Designing an antibody Fv against an archaeal repair methyltransferase

A glycine sits in a short loop between two strands on the surface of an archaeal protein-L-isoaspartate O-methyltransferase, an enzyme that helps repair damaged proteins. With no side chain, it offers a binder only its backbone. That loop and its neighbours are the site for our antibody Fv.

The target sequence: MRSNLDLIAHLFDAGYADARIAEAMRKVDRAQFVPASLTPNAYIDSPLPIGHGQTISAPGVVALMSKLLDVKAGMTVLEIGSGSGYQAAILAELVGKRGKIITIERIEWLSAAAKSNCERAGYKNIEFIHGDGSKGYAKNAPYSRIIVTAAAREVPKALTAQLAEGGKLVIPVGQPYRQDLLVIDKLAGGVLKTERSIPVVFVPLIEGY

The starting design: VH: EVQLVESGGGLVQPGGSLRLSCAASGFNIREFSMHWVRQAPGKGLEWVGLIYLYKGEIIYDPKFQDRATISADNSKNTAYLQMNSLRAEDTAVYYCARIDLSILAYWGQGTLVTVSS VL: DIQMTQSPSSLSASVGDRVTITCRASRDISDQLNWYQQKPGKAPKVLIYYTDILFEGVPSRFSGSGSGTDYTLTISSLQPEDFATYYCLQNREGPQTFGQGTKVEIK

Here is the predicted structure of the unmutated complex.
């Protein structure tokens, strides 16, 4: 794909994005979230390196996770793993100006880069936290939606605890480099329902800070 | 400030009925599941059921399902528990409670129902 | 239904003692176990949720632990205001179920 529009048309035709996800992604130019040396490749449906063993997720995966997460306007959303800020910016479009995104990144330079990317793109409703995402962020709990963009061996208890009643959590769980994408609903009374979606590959979620 | 106030308790004869109210303030009852919990004198806590208006769900403990009806009136921000065919063992303090963080974090003061001849 | 068996049903202890209360579920409840304190004539108050997370404002002398079917509430140094009845509650599956309670009395 040679443009953001071409990329989005591809994701829509492939079924990864619905109309609402596609509209949000049209407003978020992926080239602004990759290193300048990789700008010619920005619109390829593939992960790209962003330094120190980290990647920006493939656009198709970002679209699918956003669709599964089912974000509504006005929600407060927690993201674990800011990466380049690309997913956070798309979430910011979906929640609108009355919603809020809180994104946690373990790697300090990457958190600063994600913040810079989102600010340059004009997003003002994203709060960037440098810290251990496996513990969530209790200060702003509960969250209507939680998304994890790094692999976990199991679902962190803190994230299910901080999920609001009626909320959804989307998380890749499994072995390193071989995970299933889980969708977890918190039903009435706090009962959890888990569904498996597709196999995915993510960098590991690092705990212990 | 979240507050819950139960009312409608009192003395009733066996076989009778009562409707309890839980008036809520500080939040919209549509947004959270509202629970009823009872406690017989000197006994433990017993979950009766919930209503979750956002999803249109009403869930009961099966032991009450034939005799209890949980409902709500959004315009009054009030949840209700109707108990029918009351027996002496239904004598209890009845609490309403609201969920937060997957737990029953907010409770009313309770209302006493006494079933006696 | 998941049945919760709480023990002991009552205990007496002195101020400063370490108190341990256990709760056993009839099936795995995957850490969805909450602890409540109730004083006479009052509604229950939440202490701990998801096994070991202290609710806001709860003193740090309260702690929770456990997994699977076996869970524990610990009071590390009992205070005069801690005499009460303690209940566990599972919300892994509906209907939600309480343990029968543990009455803690101060000697």
């Amino acid at each position: 794909m040679r443009s953001n529009l071409d990329l989005i048309a591809h994701l829509f035709d492939a079924g990864y994005a619905d109309a609402r996800i596609a509209e949000a992604m049209r407003k978020v130019d992926r080239a602004q979230f990759v290193p300048a040396s990789l700008t010619p490749n920005a619109y390829i449906d593939s992960p790209l390196p962003i330094g120190h063993g980290q990647t920006i997720s493939a656009p198709g995966v970002v679209a699918l996770m956003s669709k599964l997460l089912d974000v509504k306007a006005g929600m407060t959303v927690l993201e674990i793993g800011s990466g380049s800020g690309y997913q956070a910016a798309i979430l910011a479009e979906l929640v609108g100006k009355r919603g809020k995104i809180i994104t946690i990144e373990r790697i300090e330079w990457l958190s600063a880069a994600a913040k810079s990317n989102c600010e340059r793109a004009g997003y003002k409703n994203i709060e960037f936290i440098h810290g251990d995402g496996s513990k969530g962020y209790a200060k702003n709990a509960p969250y209507s939606r939680i998304i994890v963009t790094a692999a976990a061996r199991e679902v962190p208890k803190a994230l299910t605890a901080q999920l609001a009643e009626g909320g959804k959590l989307v998380i890749p769980v499994g072995q390193p480099y071989r995970q299933d994408l889980l969708v977890i609903d918190k039903l009435a009374g706090g009962v959890l329902k888990t569904e498996r979606s597709i196999p995915v590959v993510f960098v590991p979620l690092i705990e212990g800070y | 400030e979240v507050q819950l106030v139960e009312s409608g308790g009192g003395l009733v004869q066996p076989g009778g009925s009562l409707r309890l109210s839980c008036a809520a303030s500080g939040f919209n009852i549509r947004e959270f599941s509202m629970h009823w919990v009872r406690q017989a004198p000197g006994k433990g806590l017993e979950w009766v059921g919930l209503i979750y208006l956002y999803k249109g769900e009403i869930i009961y403990d099966p032991k009450f399902q034939d005799r209890a009806t949980i409902s709500a009136d959004n315009s009054k921000n009030t949840a209700y528990l109707q108990m029918n065919s009351l027996r002496a063992e239904d004598t209890a303090v009845y609490y309403c409670a609201r969920i937060d963080l997957s737990i029953l974090a907010y409770w009313g003061q309770g209302t006493l129902v006494t079933v006696s001849s | 239904d998941i049945q919760m068996t709480q023990s002991p049903s009552s205990l007496s202890a002195s101020v400063g003692d370490r108190v341990t209360i256990t709760c056993r579920a009839s099936r795995d409840i995957s850490d969805q176990l909450n602890w409540y304190q109730q004083k006479p004539g009052k509604a229950p108050k939440v202490l701990i949720y998801y096994t070991d997370i202290l609710f806001e404002g709860v003193p740090s002398r309260f702690s929770g632990s456990g997994s699977g079917t076996d869970y524990t509430l610990t009071i590390s140094s009992l205070q005069p205001e801690d005499f009460a009845t303690y209940y566990c509650l599972q919300n892994r599956e509906g209907p939600q179920t309480f343990g029968q309670g543990t009455k803690v009395e101060i000697k």

Every structure here is a computed model, and every outcome is a prediction rather than a measurement. The antibody's VH and VL chains are each numbered sequentially, not by an antibody scheme. Each design is compared with the template, meaning the best design so far.

The glycine is target Gly189, and VL Asn91 and Gln96 start out hydrogen bonded to its backbone. Nearby, VH meets target Glu165 and Lys186, while VL Asp31 and Asp52 form salt bridges with target Lys157 on a helix.

We begin with VH I99S. Ile99, in CDR-H3, packs against target Glu165 and Gly189. What does the change mean for binding?

Result: Predicted binding is greatly reduced, and the model finds no convincing pose. Serine is small and polar, so it probably cannot fill the space that isoleucine occupies.

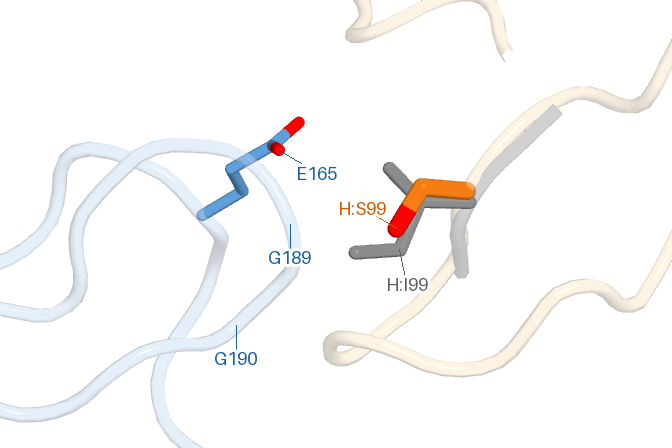
VH I99S near target Glu165, Gly189 and Gly190, with the old side chain gray, the new one orange and target residues blue. Dashes in these pictures mark polar contacts in a single prediction; only those that persist from model to model count as bonds in the text.

VH S102A changes a CDR-H3 serine that packs on target Lys186 and hydrogen bonds to it. Is there any binding penalty?

Result: Yes, a large predicted one, again without a reliable pose. Alanine lacks the hydroxyl, which probably leaves the lysine with no replacement partner.

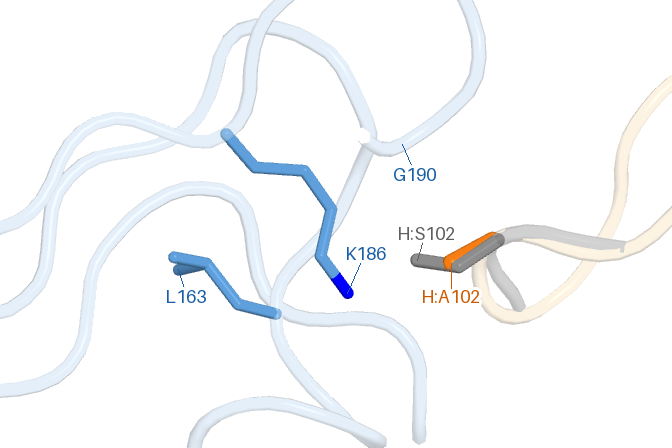
VH S102A beside target Leu163, Lys186 and Gly190.

VL G94L replaces a CDR-L3 glycine that only grazes target Val191. Should we worry about binding?

Result: No, binding is predicted to improve, and this becomes the template. Leu94 packs on Val191, and elsewhere VL Tyr50 gains a hydrogen bond to target Thr160. The leucine likely helps by covering a hydrophobic side chain that glycine could hardly reach.

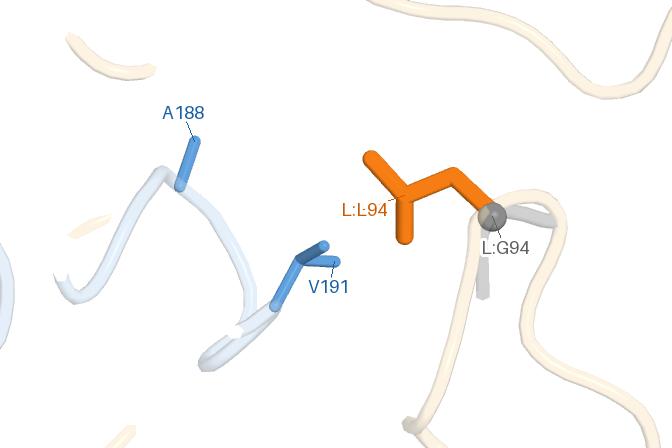
VL G94L with target Ala188 and Val191.

Next come VH S33E, VH Y52F and VL I53R together. Ser33, in CDR-H1, hydrogen bonds to target Glu165. Tyr52, in CDR-H2, bonds to the backbone of Glu165 and packs on it and Ala188, while Ile53, in CDR-L2, brushes target Ala161. Will this design bind worse?

Result: Yes, it is predicted to bind far worse, with no dependable pose. A new glutamate beside Glu165 could bring both crowding and charge repulsion, though the design does not isolate that change.

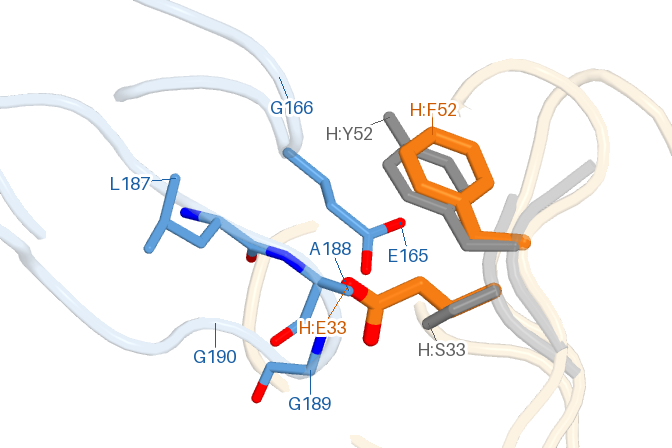
VH Y52F and S33E near target Glu165, Gly166, Ala188 and Gly189.

VL I53V shortens the isoleucine that brushes target Ala161. What does it do to the interaction?

Result: It loosens the predicted interaction. Val53 makes no lasting contact, and VL Arg92 loses a hydrogen bond to the backbone of target Leu192. The longer side chain may help seat VL, but so faint a contact explains little.

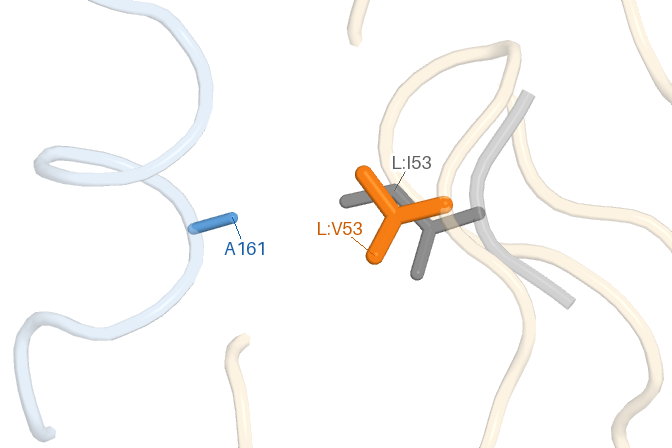
VL I53V next to target Ala161.

VH H35L changes a CDR-H1 histidine that only just reaches target Gly189. What is the consequence for binding?

Result: Predicted binding drops sharply, and no pose is trustworthy. The lost contact hardly accounts for this. Position 35 typically lies near the junction of VH and VL, so histidine may support the surrounding loops.

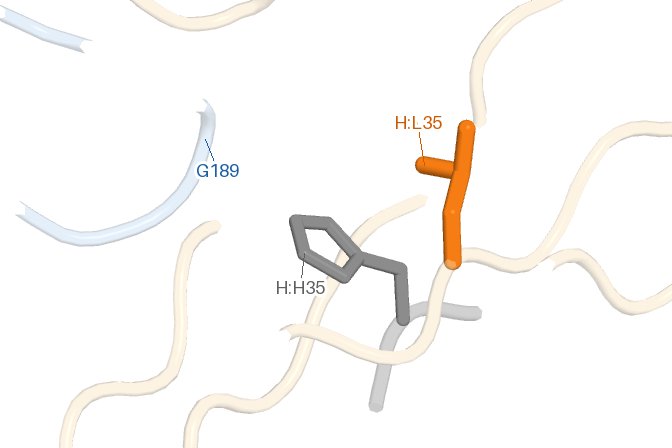
VH H35L near target Gly189.

VH S33M alters only the serine whose side chain and backbone hydrogen bond to target Glu165. Does it carry a penalty?

Result: Yes, a heavy one in the prediction, which yields no settled pose. Methionine is uncharged, so charge repulsion is not needed to upset this position. Extra bulk and the missing hydroxyl are the likely causes.

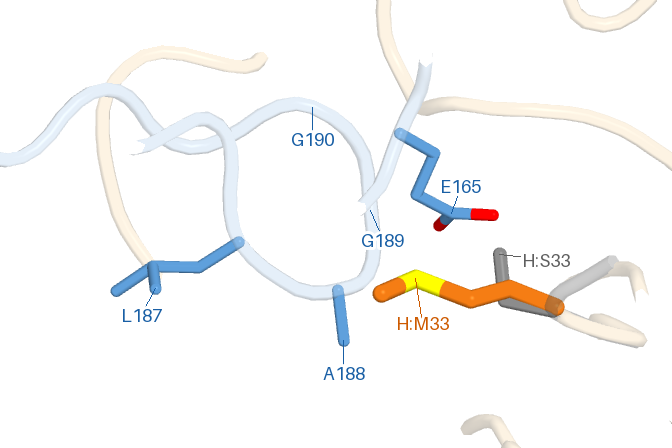
VH S33M among target Glu165, Ala188 and Gly189.

Now take VH F32R with VL Y50W and D52S. Phe32, in CDR-H1, grazes target Glu165. In CDR-L2, Tyr50 lies against target Lys157, Thr160 and Ala161 and bonds to Thr160, while Asp52 pairs with Lys157. Is there cause for concern?

Result: Yes, binding is predicted to worsen. Trp50 keeps the packing and reaches target Leu192, but the Thr160 bond goes, as does the salt bridge at position 52. Arg32 only skims target Pro142 and Glu165. VL Asn91 and Arg92 also lose their bonds to the target backbone. Added packing apparently fails to repay the polar losses, though no single change can be blamed.

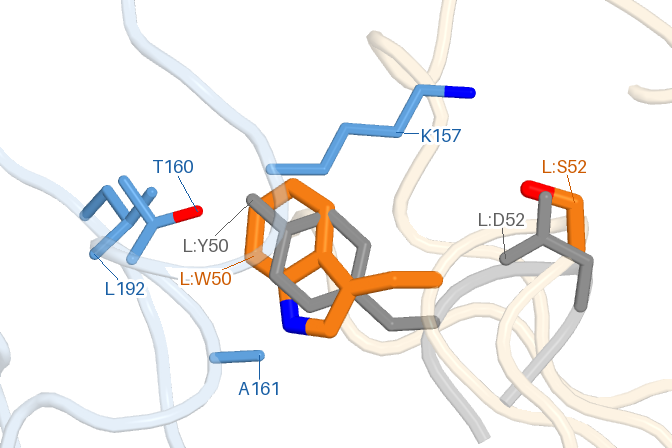
VL Y50W and D52S with target Lys157, Thr160, Ala161 and Leu192.

Another design combines VH Y52F with VL Q32H and R92Y. These residues hydrogen bond to the target backbone: Tyr52 at Glu165, Gln32 (in CDR-L1) at Gly190, and Arg92 (in CDR-L3) at Leu192. Is it going to bind worse?

Result: No, it is predicted to bind better, and it becomes the template. Those bonds disappear, as does the one from VL Asn91, but Phe52 still packs on Glu165 and Ala188, His32 keeps the packing on Leu192, and Tyr92 grazes target Val191. VH Leu101 shifts from target Pro142 to Ala161, and VL Ile53 now packs on Lys157. A better overall fit may be responsible, but the credit belongs to the set. Y52F is evidently tolerable in this company.

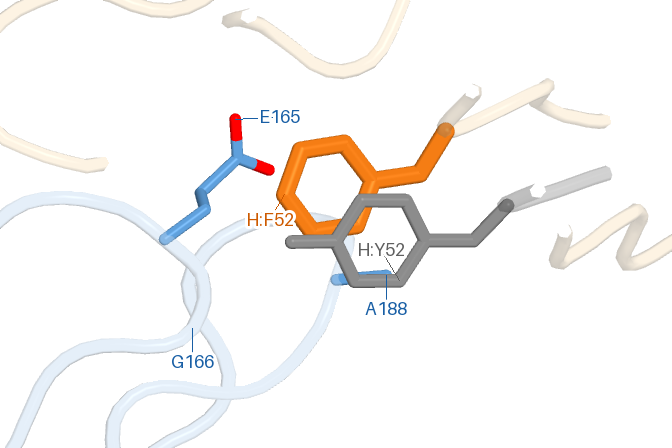
VH Y52F beside target Glu165, Gly166 and Ala188.

VH S102A returns on this template, where Ser102 still hydrogen bonds to target Lys186. How does it affect the interaction here?

Result: The predicted interaction is much looser. Ala102 sits only lightly against target Ala161, Lys186 and Gly189. VH Leu101 gains packing on target Gln162, which seems a poor substitute for a bond to the lysine.

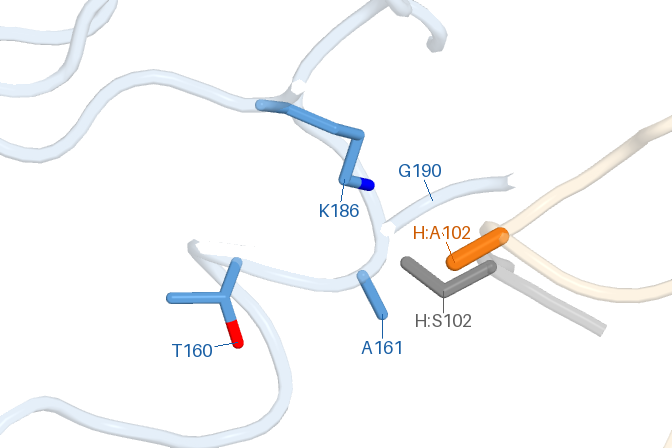
VH S102A near target Thr160, Ala161, Lys186 and Gly190.

Consider VH I99L and L101Y with VL Q96L. In CDR-H3, Ile99 packs on target Glu165 and Gly189, and Leu101 on Ala161. Gln96, in CDR-L3, bonds to the Gly189 backbone. What follows for binding?

Result: Predicted binding is greatly reduced. Leu99 keeps its contacts, while Tyr101 turns to target Ala141, packing there and bonding to its backbone. Leu96 cannot make the glutamine's hydrogen bond. That loss is a plausible cause, although VL Asn91 regains its own bond to Gly189 and the changes are not separated.

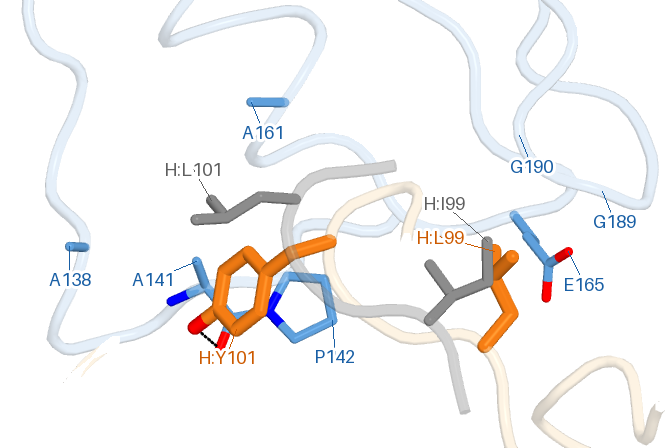
VH L101Y and I99L with target Ala141, Pro142, Ala161, Glu165 and Gly189.

VH L101Y and S102A now come with VL F55Y. Leu101 rests on target Ala161, Ser102 bonds to Lys186, and Phe55, in CDR-L2, has no regular target contact. Any cost to binding?

Result: Yes, a large predicted cost. Tyr101 packs on target Ala161 and Gln162, and Tyr55 stays clear of the target. Ala102 merely grazes Lys186 and Gly189, so the unreplaced bond to the lysine is again a likely culprit.

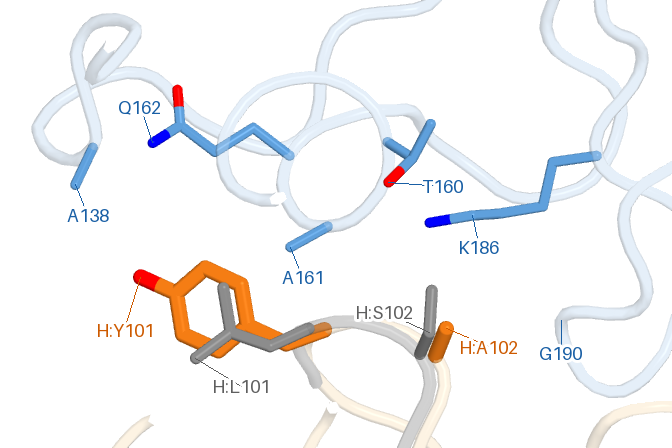
VH S102A and L101Y near target Ala161, Gln162 and Lys186.

VH I103A trims a CDR-H3 residue that makes no consistent contact with the target. Should we expect trouble?

Result: No, it should enhance binding according to the model, and it becomes the template. Ala103 does not touch the target either, but VH Ser33 gains a hydrogen bond to the Gly189 backbone. The effect is presumably indirect, perhaps letting the loops settle differently.

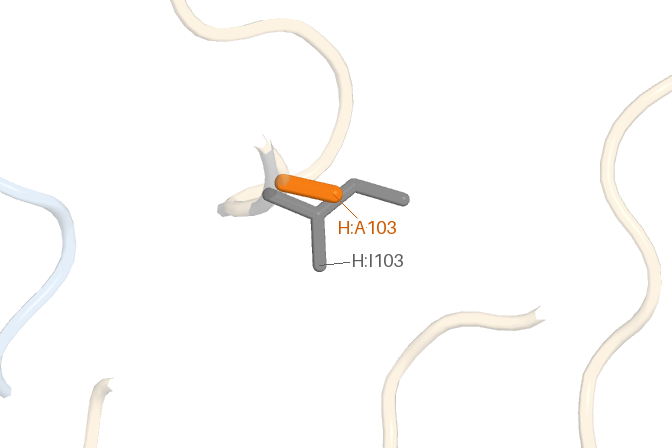
Close-up of VH I103A, with no target residue near enough to draw.

VH D100N, L101Y and S102A change consecutive CDR-H3 residues. Asp100 has no stable target contact, Leu101 packs on target Ala161, and Ser102 bonds to Lys186. Will binding be worse?

Result: No, it is predicted to be better, and this design becomes the template. Neither Asn100 nor Ala102 holds a target contact, but Tyr101 packs on Ala161 and Gln162 and bonds to Lys186 through its own backbone. VL Asn91 bonds to Gly189 again, while VH Ile99 stops packing on it. The lysine has a new partner, which may explain why the serine can now go. The earlier L101Y and S102A pairing lacked D100N and I103A and included VL F55Y, so the difference cannot be pinned on one change.

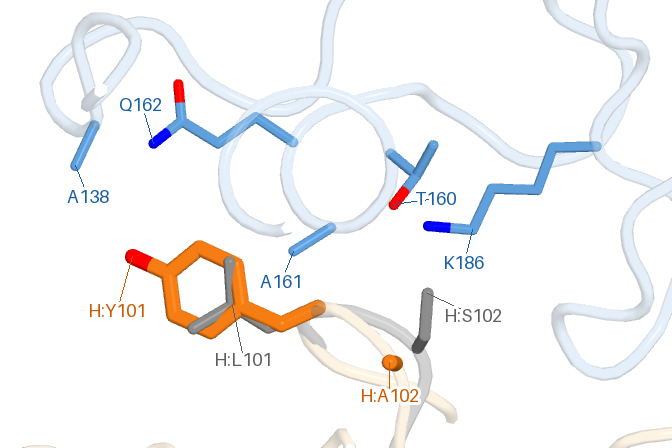
VH L101Y and S102A with target Thr160, Ala161, Gln162 and Lys186.

Now come VH F32L and Y101I with VL Y92P. Phe32 packs on target Pro142 in this template, Tyr101 engages Ala161, Gln162 and Lys186, and Tyr92 grazes Val191. What happens to the interaction?

Result: It is predicted to loosen greatly. The Fv lands in a different pose near the target's N-terminus, with Leu32 on Ala9 and His10, Ile101 on Ala22 and Arg26, and Pro92 on Phe12. Removing the aromatic rings and constraining CDR-L3 with proline may together spoil the original fit.

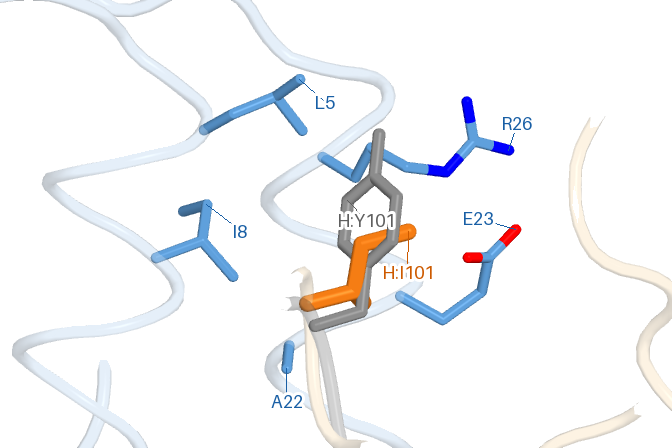
VH Y101I in an overlay of the two designs, with target Leu5, Ile8, Ala22, Glu23 and Arg26.

VH S33T, H35Y and F52V sit around the Glu165 and Gly189 loops of the target. Ser33 bonds to both residues and packs on Ala188, His35 grazes Gly189, and Phe52 packs on Glu165, Gly166 and Ala188. What is the net effect on binding?

Result: Predicted binding falls steeply, with no credible pose. Threonine and tyrosine add bulk where room may be scarce, while valine removes a flat packing surface. Any of them could contribute.

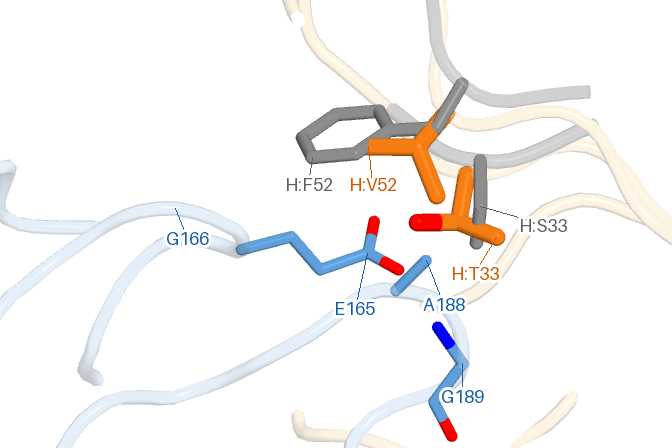
VH S33T and F52V beside target Glu165, Gly166, Ala188 and Gly189.

The best design overall carries VH Y52F, D100N, L101Y, S102A and I103A, with VL Q32H, R92Y and G94L. It is predicted to bind far better than the start, and its interface is modelled with confidence.

Its sequence: VH: EVQLVESGGGLVQPGGSLRLSCAASGFNIREFSMHWVRQAPGKGLEWVGLIFLYKGEIIYDPKFQDRATISADNSKNTAYLQMNSLRAEDTAVYYCARINYAALAYWGQGTLVTVSS VL: DIQMTQSPSSLSASVGDRVTITCRASRDISDHLNWYQQKPGKAPKVLIYYTDILFEGVPSRFSGSGSGTDYTLTISSLQPEDFATYYCLQNYELPQTFGQGTKVEIK

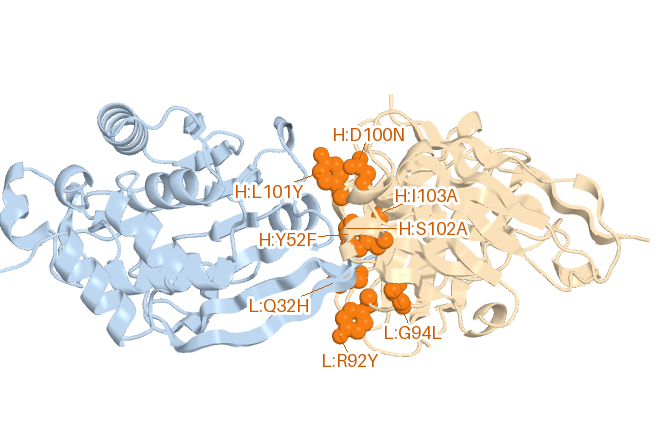
The whole final complex, with the target pale blue, the binder pale orange and side chains that differ from the start as orange spheres.

So what does this target want? Around its Glu165 and Gly189, the predictions favor a small hydrogen-bonding serine at VH 33, histidine at VH 35, an aromatic ring at VH 52 and a bulky hydrophobic residue at VH 99. VL Asn91 and Gln96 supply amides for the glycine's backbone. Target Lys186 appears to need a hydrogen-bond partner, either VH Ser102 or the backbone of VH Tyr101, whose ring can lie on the neighbouring helix.

On the VL side, the favored design meets target Lys157 with aspartates at 31 and 52 and isoleucine at 53, lays Tyr50 along the helix, and covers target Val191 and Leu192 with Leu94 and His32. The predictions argue against enlarging VH 33, shrinking VH 99 or VL 53, and leaving Lys186 without a partner. They also favor alanine over isoleucine at VH 103, so a position can matter without touching the target at all.